User: How does a minibinder grip a site where positively charged side chains surround small polar and hydrophobic ones? The target is an RNA-binding S4 domain-containing protein.

Target sequence: MRIDSWIWSVRLTKTRSLAATACRGGHVRVNGERVKAAHGVRPGDEVRLFHAGRERIVIVKRLVHKRVGAAVAAECFVDNSPPPPPREELLAVATRDRGAGRPTKRDRRDMERLRGR

Starting binder: GPVDEFMDLLEKNFPAFMKAITNPKTSAEEIARVAKAEAEKVPGKVIARMKKLAASFPKGDDEREYHDALIKAMEEGSVEAGEKIKRMLFFQ

Reply: It has to repay the cost of displacing water with complementary shape and chemistry. All structures and outcomes here are computed predictions, with nothing measured experimentally.

User: Binder E63 rests against target T15 and hydrogen-bonds to S17 and the R16 and S17 backbone. Does E63I weaken or strengthen the grip?

Reply: It greatly weakens the predicted grip, leaving no reliable pose. Isoleucine's side chain cannot form those hydrogen bonds, which is the likely reason.

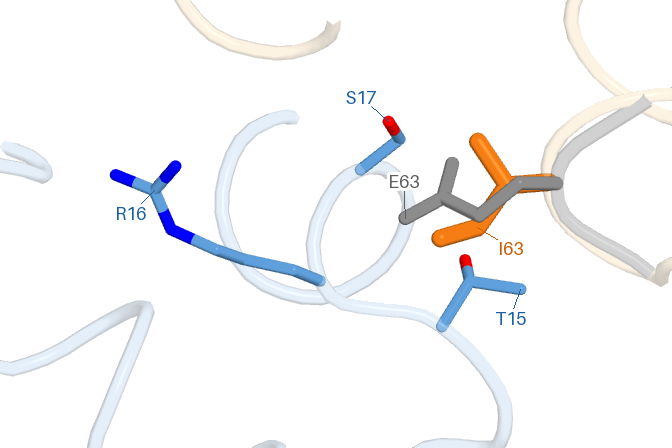
E63I overlaid on the earlier pose near target T15, R16 and S17, with the old side chain gray, the new orange and target residues blue. Only one of the repeated predictions is pictured each time, with dashes for its possible hydrogen bonds; only those that persist from model to model count as bonds in the text.

User: Binder I21 grazes target T21, and P24 has no steady partner. Y66 contacts target S17, L18 and T21, while L89 meets L18, T21, H51 and A52. Would you expect I21V+P24L+Y66H+L89F to help?

Reply: No, it is predicted to hinder engagement. F89 adds target A22 and H27, and L24 brushes F50, but H66 lacks tyrosine's hydrogen bond to T21. That loss may contribute, though no replacement is isolated.

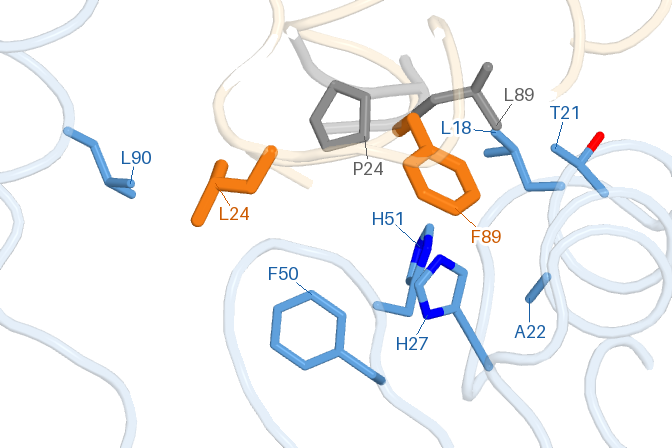
L89F and P24L near target L18, T21, A22, H27 and F50.

User: Binder D62, in helix 5, skims target K14 and T15. What is your verdict on D62P?

Reply: Favourable; predicted binding rises, making this the current lead. Proline packs against target K14 and may also stiffen the local backbone.

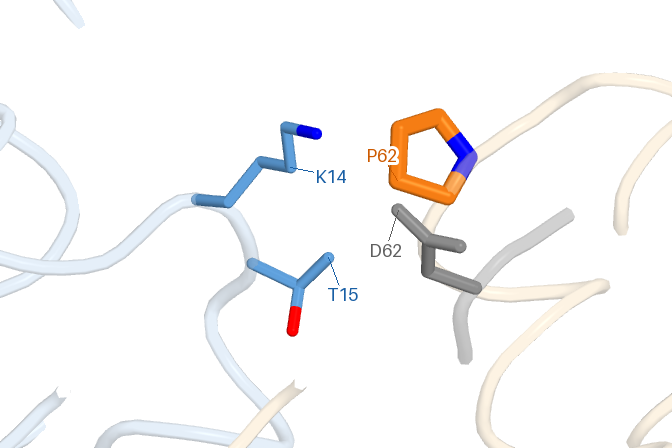
D62P beside target K14 and T15.

User: If the current lead acquires E63Y, replacing the glutamate bonded to target R16 and S17, which way does binding move?

Reply: Sharply downward, by prediction. No dependable pose emerges, suggesting that a bulky phenol cannot substitute for the carboxylate.

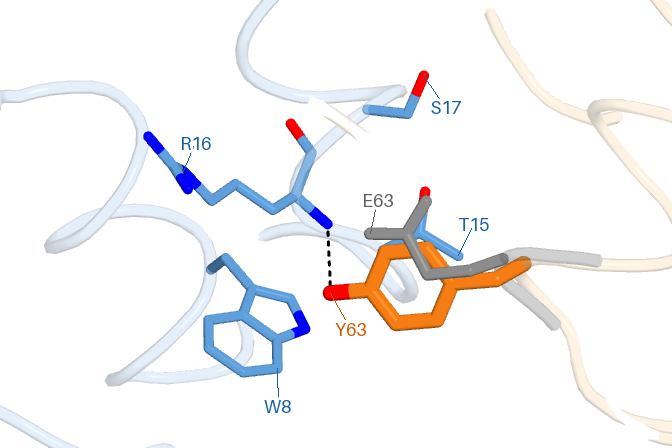
E63Y with target W8, T15, R16 and S17.

User: Binder loop residue P24 grazes target H27. True or false: P24Q binds less tightly than the current lead.

Reply: False; computed binding is roughly equal, so proline stays. Glutamine reaches target F50, apparently without benefit.

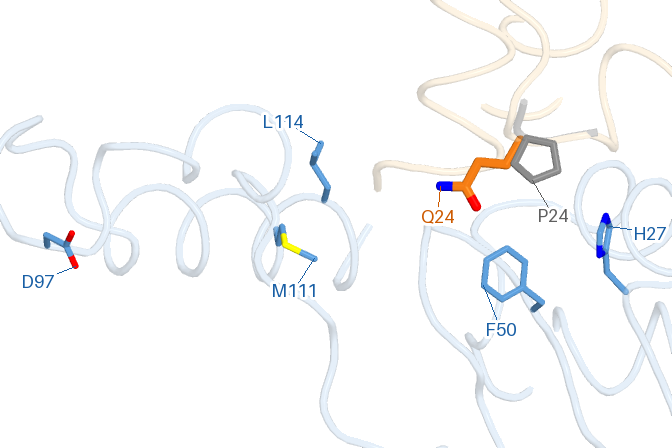
P24Q near target H27 and F50.

User: Binder E11 salt-bridges target R24, T22 meets G25 and H27, F91 lies against target L90, and E30 lacks a steady contact. Does E11Y+T22L+E30R+F91Q weaken or strengthen the grip?

Reply: It weakens the modelled grip. L22 adds target T21, but Y11 cannot form the salt bridge, and binder M7 and M18 leave R24 as the pose shifts. Uncovering that arginine may be the cost.

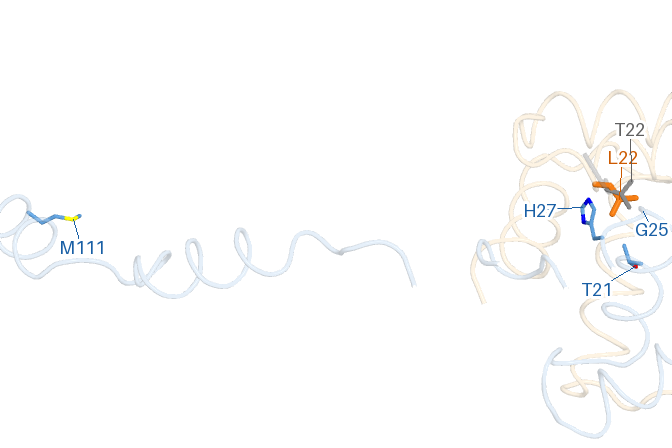
T22L with target T21, G25 and H27.

User: Binder F90, in helix 6, brushes target H27, F50, A52 and G53, while F91 leans on target L90. Would you expect F90Y+F91E to help?

Reply: Yes, predicted binding improves greatly, and this becomes the current lead. In a shifted pose, Y90 packs against target F50 and forms a backbone hydrogen bond with G53, while E91 grazes A52. Better seating of the binder's tail may explain it, but the two replacements cannot be separated.

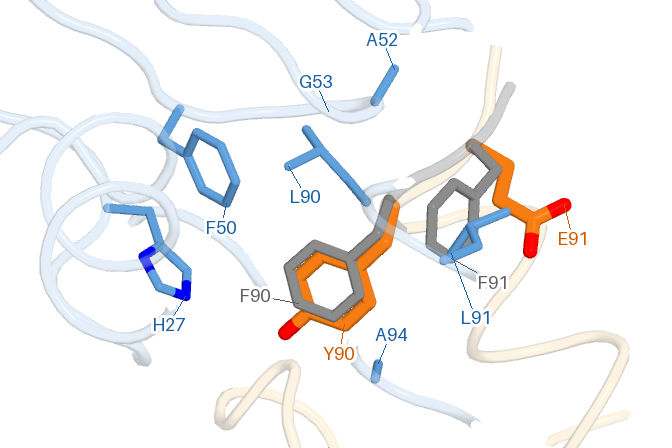
F90Y+F91E near target H27, F50, A52 and G53.

User: Binder K25 and Q92 skim target R115 and A52 respectively. Y66 holds target S17, L18 and T21, and Y90 holds F50 and G53. What is your verdict on K25N+Y66L+Y90L+Q92K?

Reply: Unfavourable; computed binding falls steeply. The hydrogen bonds to target T21 and G53 disappear, and K92 approaches the like-charged R54. These changes plausibly outweigh a new salt bridge from binder E91 to target K14.

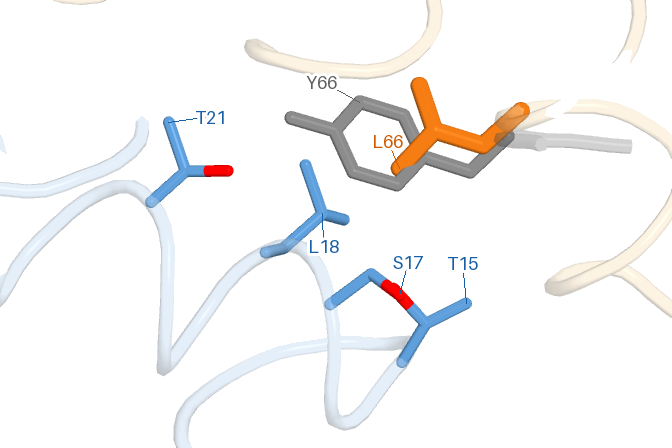
Y66L with target S17, L18 and T21.

User: Binder M7 touches target S17, A20, T21 and R24; E11 pairs with R24; K25 grazes R115; and L89 meets L18, T21 and A52. With M7F+E11D+K25N+L89I, where does binding move?

Reply: Upward in the prediction, so all four enter the current lead. The pose shifts, with F7 covering target S17, A20 and R24, D11 keeping the salt bridge, and I89 adding a backbone hydrogen bond to H51. The ring may suit those small residues and the arginine's flat face, though individual credit is uncertain.

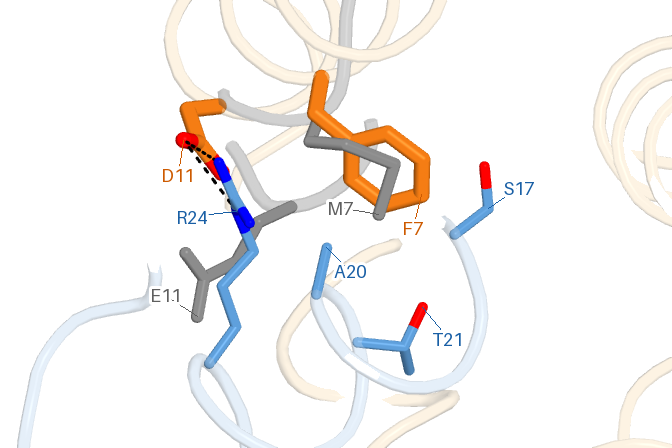
M7F and E11D against target S17, A20, T21 and R24.

User: Binder I89 packs against target T21 and bonds through its backbone to H51 and A52. True or false: I89H binds less tightly.

Reply: True, much less tightly as modelled. Histidine keeps those contacts, so they explain little, although binder H67 loses its hydrogen bond to target S17. A polar ring may fit poorly here.

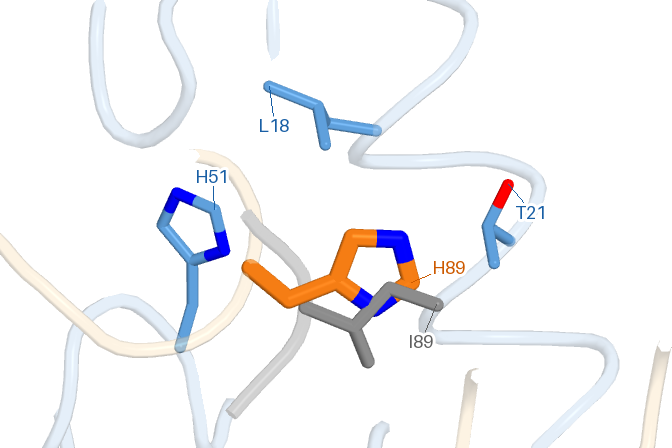
I89H near target L18, T21 and H51.

User: Binder F7 covers target S17, A20 and R24; D11 pairs with R24; Y90 now meets H27 and G53; and E91 grazes A52. Does F7M+D11E+Y90F+E91F weaken or strengthen the grip?

Reply: It greatly weakens the predicted grip. The pose shifts; M7 and E11 still engage target R24, while F90 keeps G53 but loses H27. Reverting these four supports their collective value without singling one out.

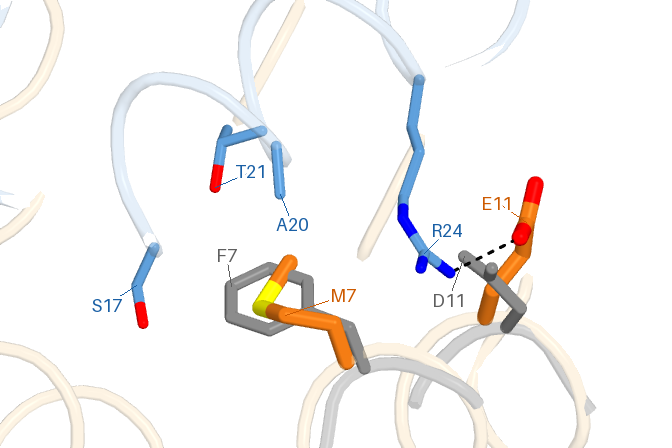
F7M and D11E near target S17, A20, T21 and R24, with the old binder overlaid on the new pose.

User: Binder D4, in helix 1, salt-bridges target R2 and R16 near the target's own D4. Binder R87 has no steady partner. Would you expect D4H+R87V to help?

Reply: No, it is expected to hinder engagement severely. H4 hydrogen-bonds to target R2, but both salt bridges vanish. V87 makes no lasting contact, so the lost negative charge is the likelier cause.

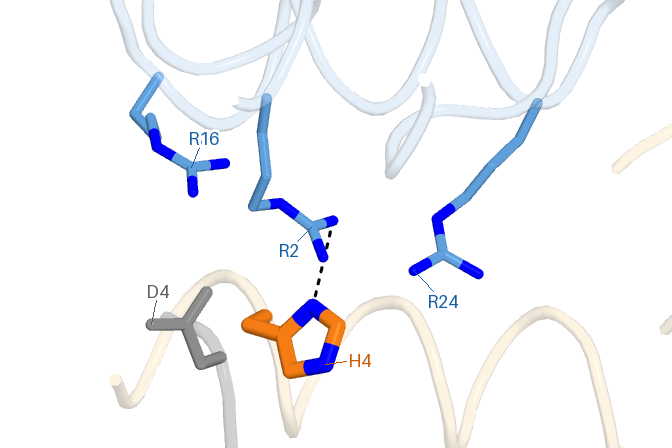
D4H with target R2 and R16.

User: Binder Y66 lies on target S17 and L18 and hydrogen-bonds to T21, while binder R87 remains unengaged. What is your verdict on Y66R+R87Q?

Reply: Unfavourable; predicted binding drops sharply, with no trustworthy pose. Trading an aromatic ring for positive charge near target K14 and R16 may be responsible, though R87Q could contribute.

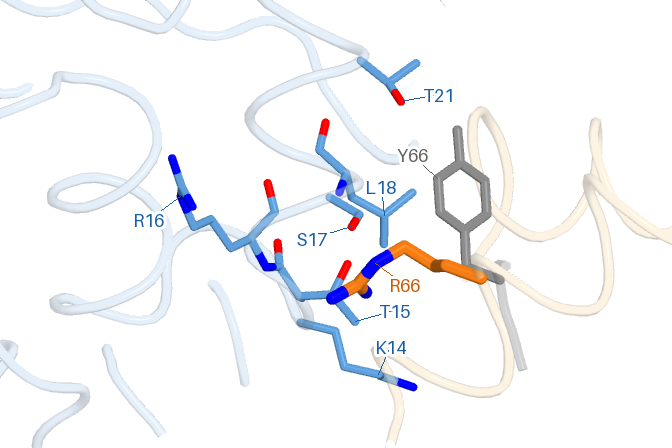
Y66R overlaid on the earlier pose near target K14, R16, S17, L18 and T21.

User: Binder M18 rests on target R24, and E63 bonds to R16 and S17. If the current lead acquires M18L+E63K, which way does binding move?

Reply: Far downward, according to the prediction, and no convincing pose remains. Lysine cannot accept glutamate's hydrogen bonds, consistent with the other replacements at 63, although M18L's share is unknown.

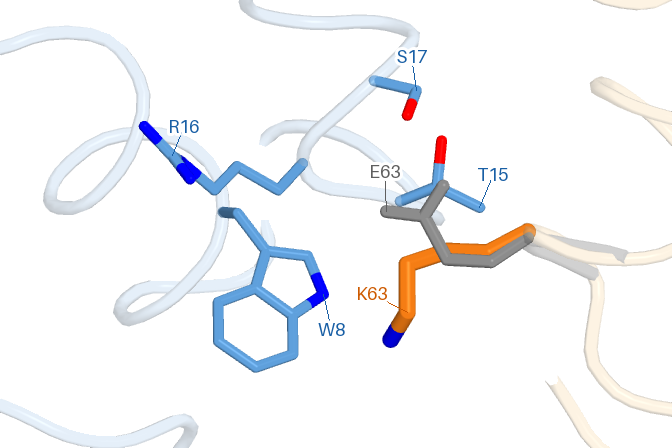
E63K overlaid on the earlier pose near target T15, R16 and S17.

User: Binder M88 lightly touches target L18 and H51, and Q92 skims K14 and A52. True or false: M88Q+Q92T binds less tightly.

Reply: True, computed binding is weaker. The pose shifts, yet Q88 keeps the same faint contacts and T92 still grazes target A52. The contacts offer no clear explanation.

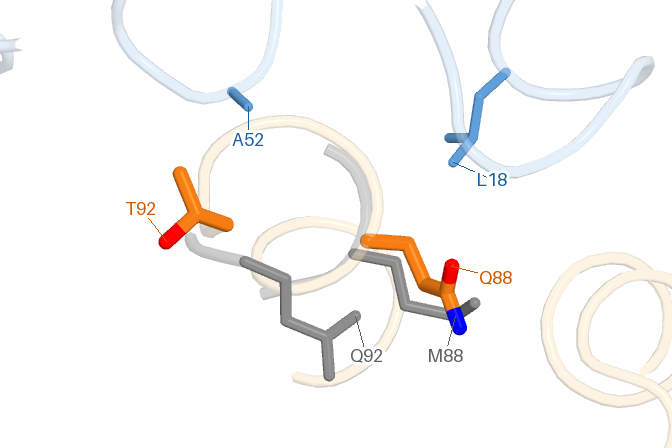
M88Q+Q92T near target L18 and A52, with the old binder overlaid on the new pose.

User: Binder Y90 packs against target H27 and pairs backbones with G53. Does Y90L weaken or strengthen the grip?

Reply: It weakens the modelled grip greatly. Leucine only brushes target A52, and binder I89 loses its backbone bonds to H51 and A52. The tyrosine probably positions this whole stretch for hydrogen bonding.

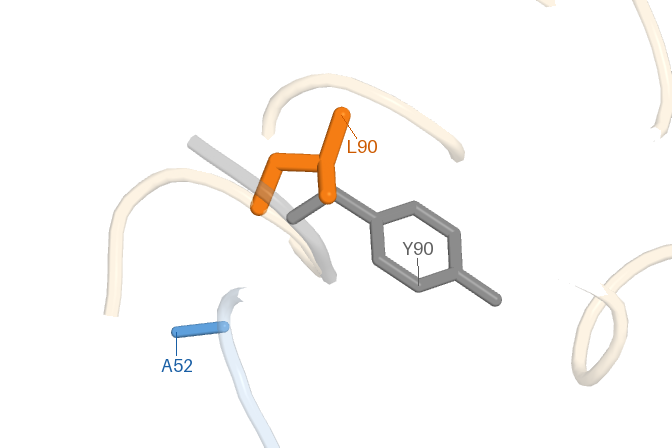
Y90L beside target A52, with the old binder overlaid on the new pose.

User: Binder D4 bridges target R2 and R16. Would you expect D4W to help?

Reply: No, predicted engagement is far poorer. Tryptophan lies against both arginines, and binder H67 loses its bond to target S17 as the pose shifts. As with histidine, packing seems unable to replace charge pairing.

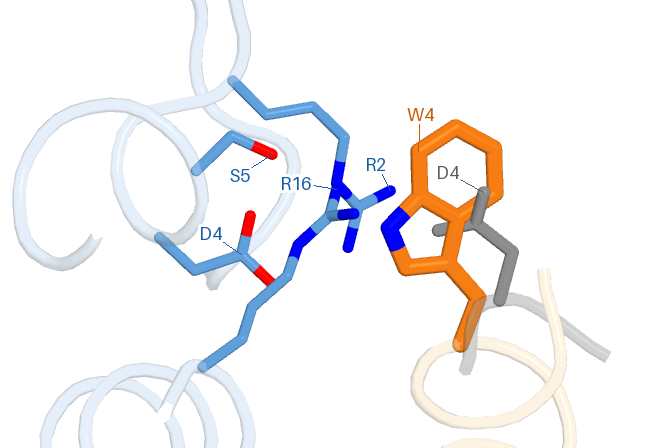
D4W among target R2, D4, S5 and R16.

User: Which design is best overall, and what does this target want?

Reply: The best carries M7F+E11D+K25N+D62P+L89I+F90Y+F91E and is predicted to bind far better than the start.

Final sequence: GPVDEFFDLLDKNFPAFMKAITNPNTSAEEIARVAKAEAEKVPGKVIARMKKLAASFPKGDPEREYHDALIKAMEEGSVEAGEKIKRMIYEQ

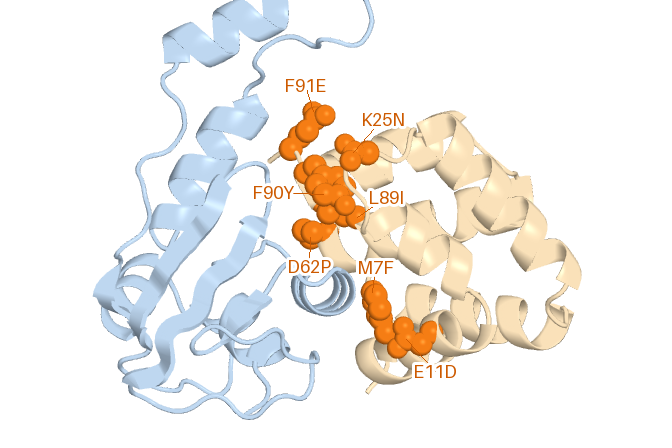
The final complex, with the target pale blue, the binder pale orange and side chains changed from the start as orange spheres.

The predictions favor carboxylates at three binder positions: D4 for target R2 and R16, D11 for R24, and E63 for hydrogen bonds around S17. They favor aromatic rings alongside these: F7 over target A20 and R24, Y66 across S17, L18 and T21, and Y90 against H27. Binder P62 suits the edge by target K14, while nonpolar I89 and its neighbour Y90 present their backbone to target H51, A52 and G53. Support for F7, D11, Y66 and E91 comes only from combined replacements.

The predictions argue against removing the binder's acids at 4 or 63, placing histidine at 89 or leucine at 90, and giving up salt bridges or hydrogen bonds for extra bulk.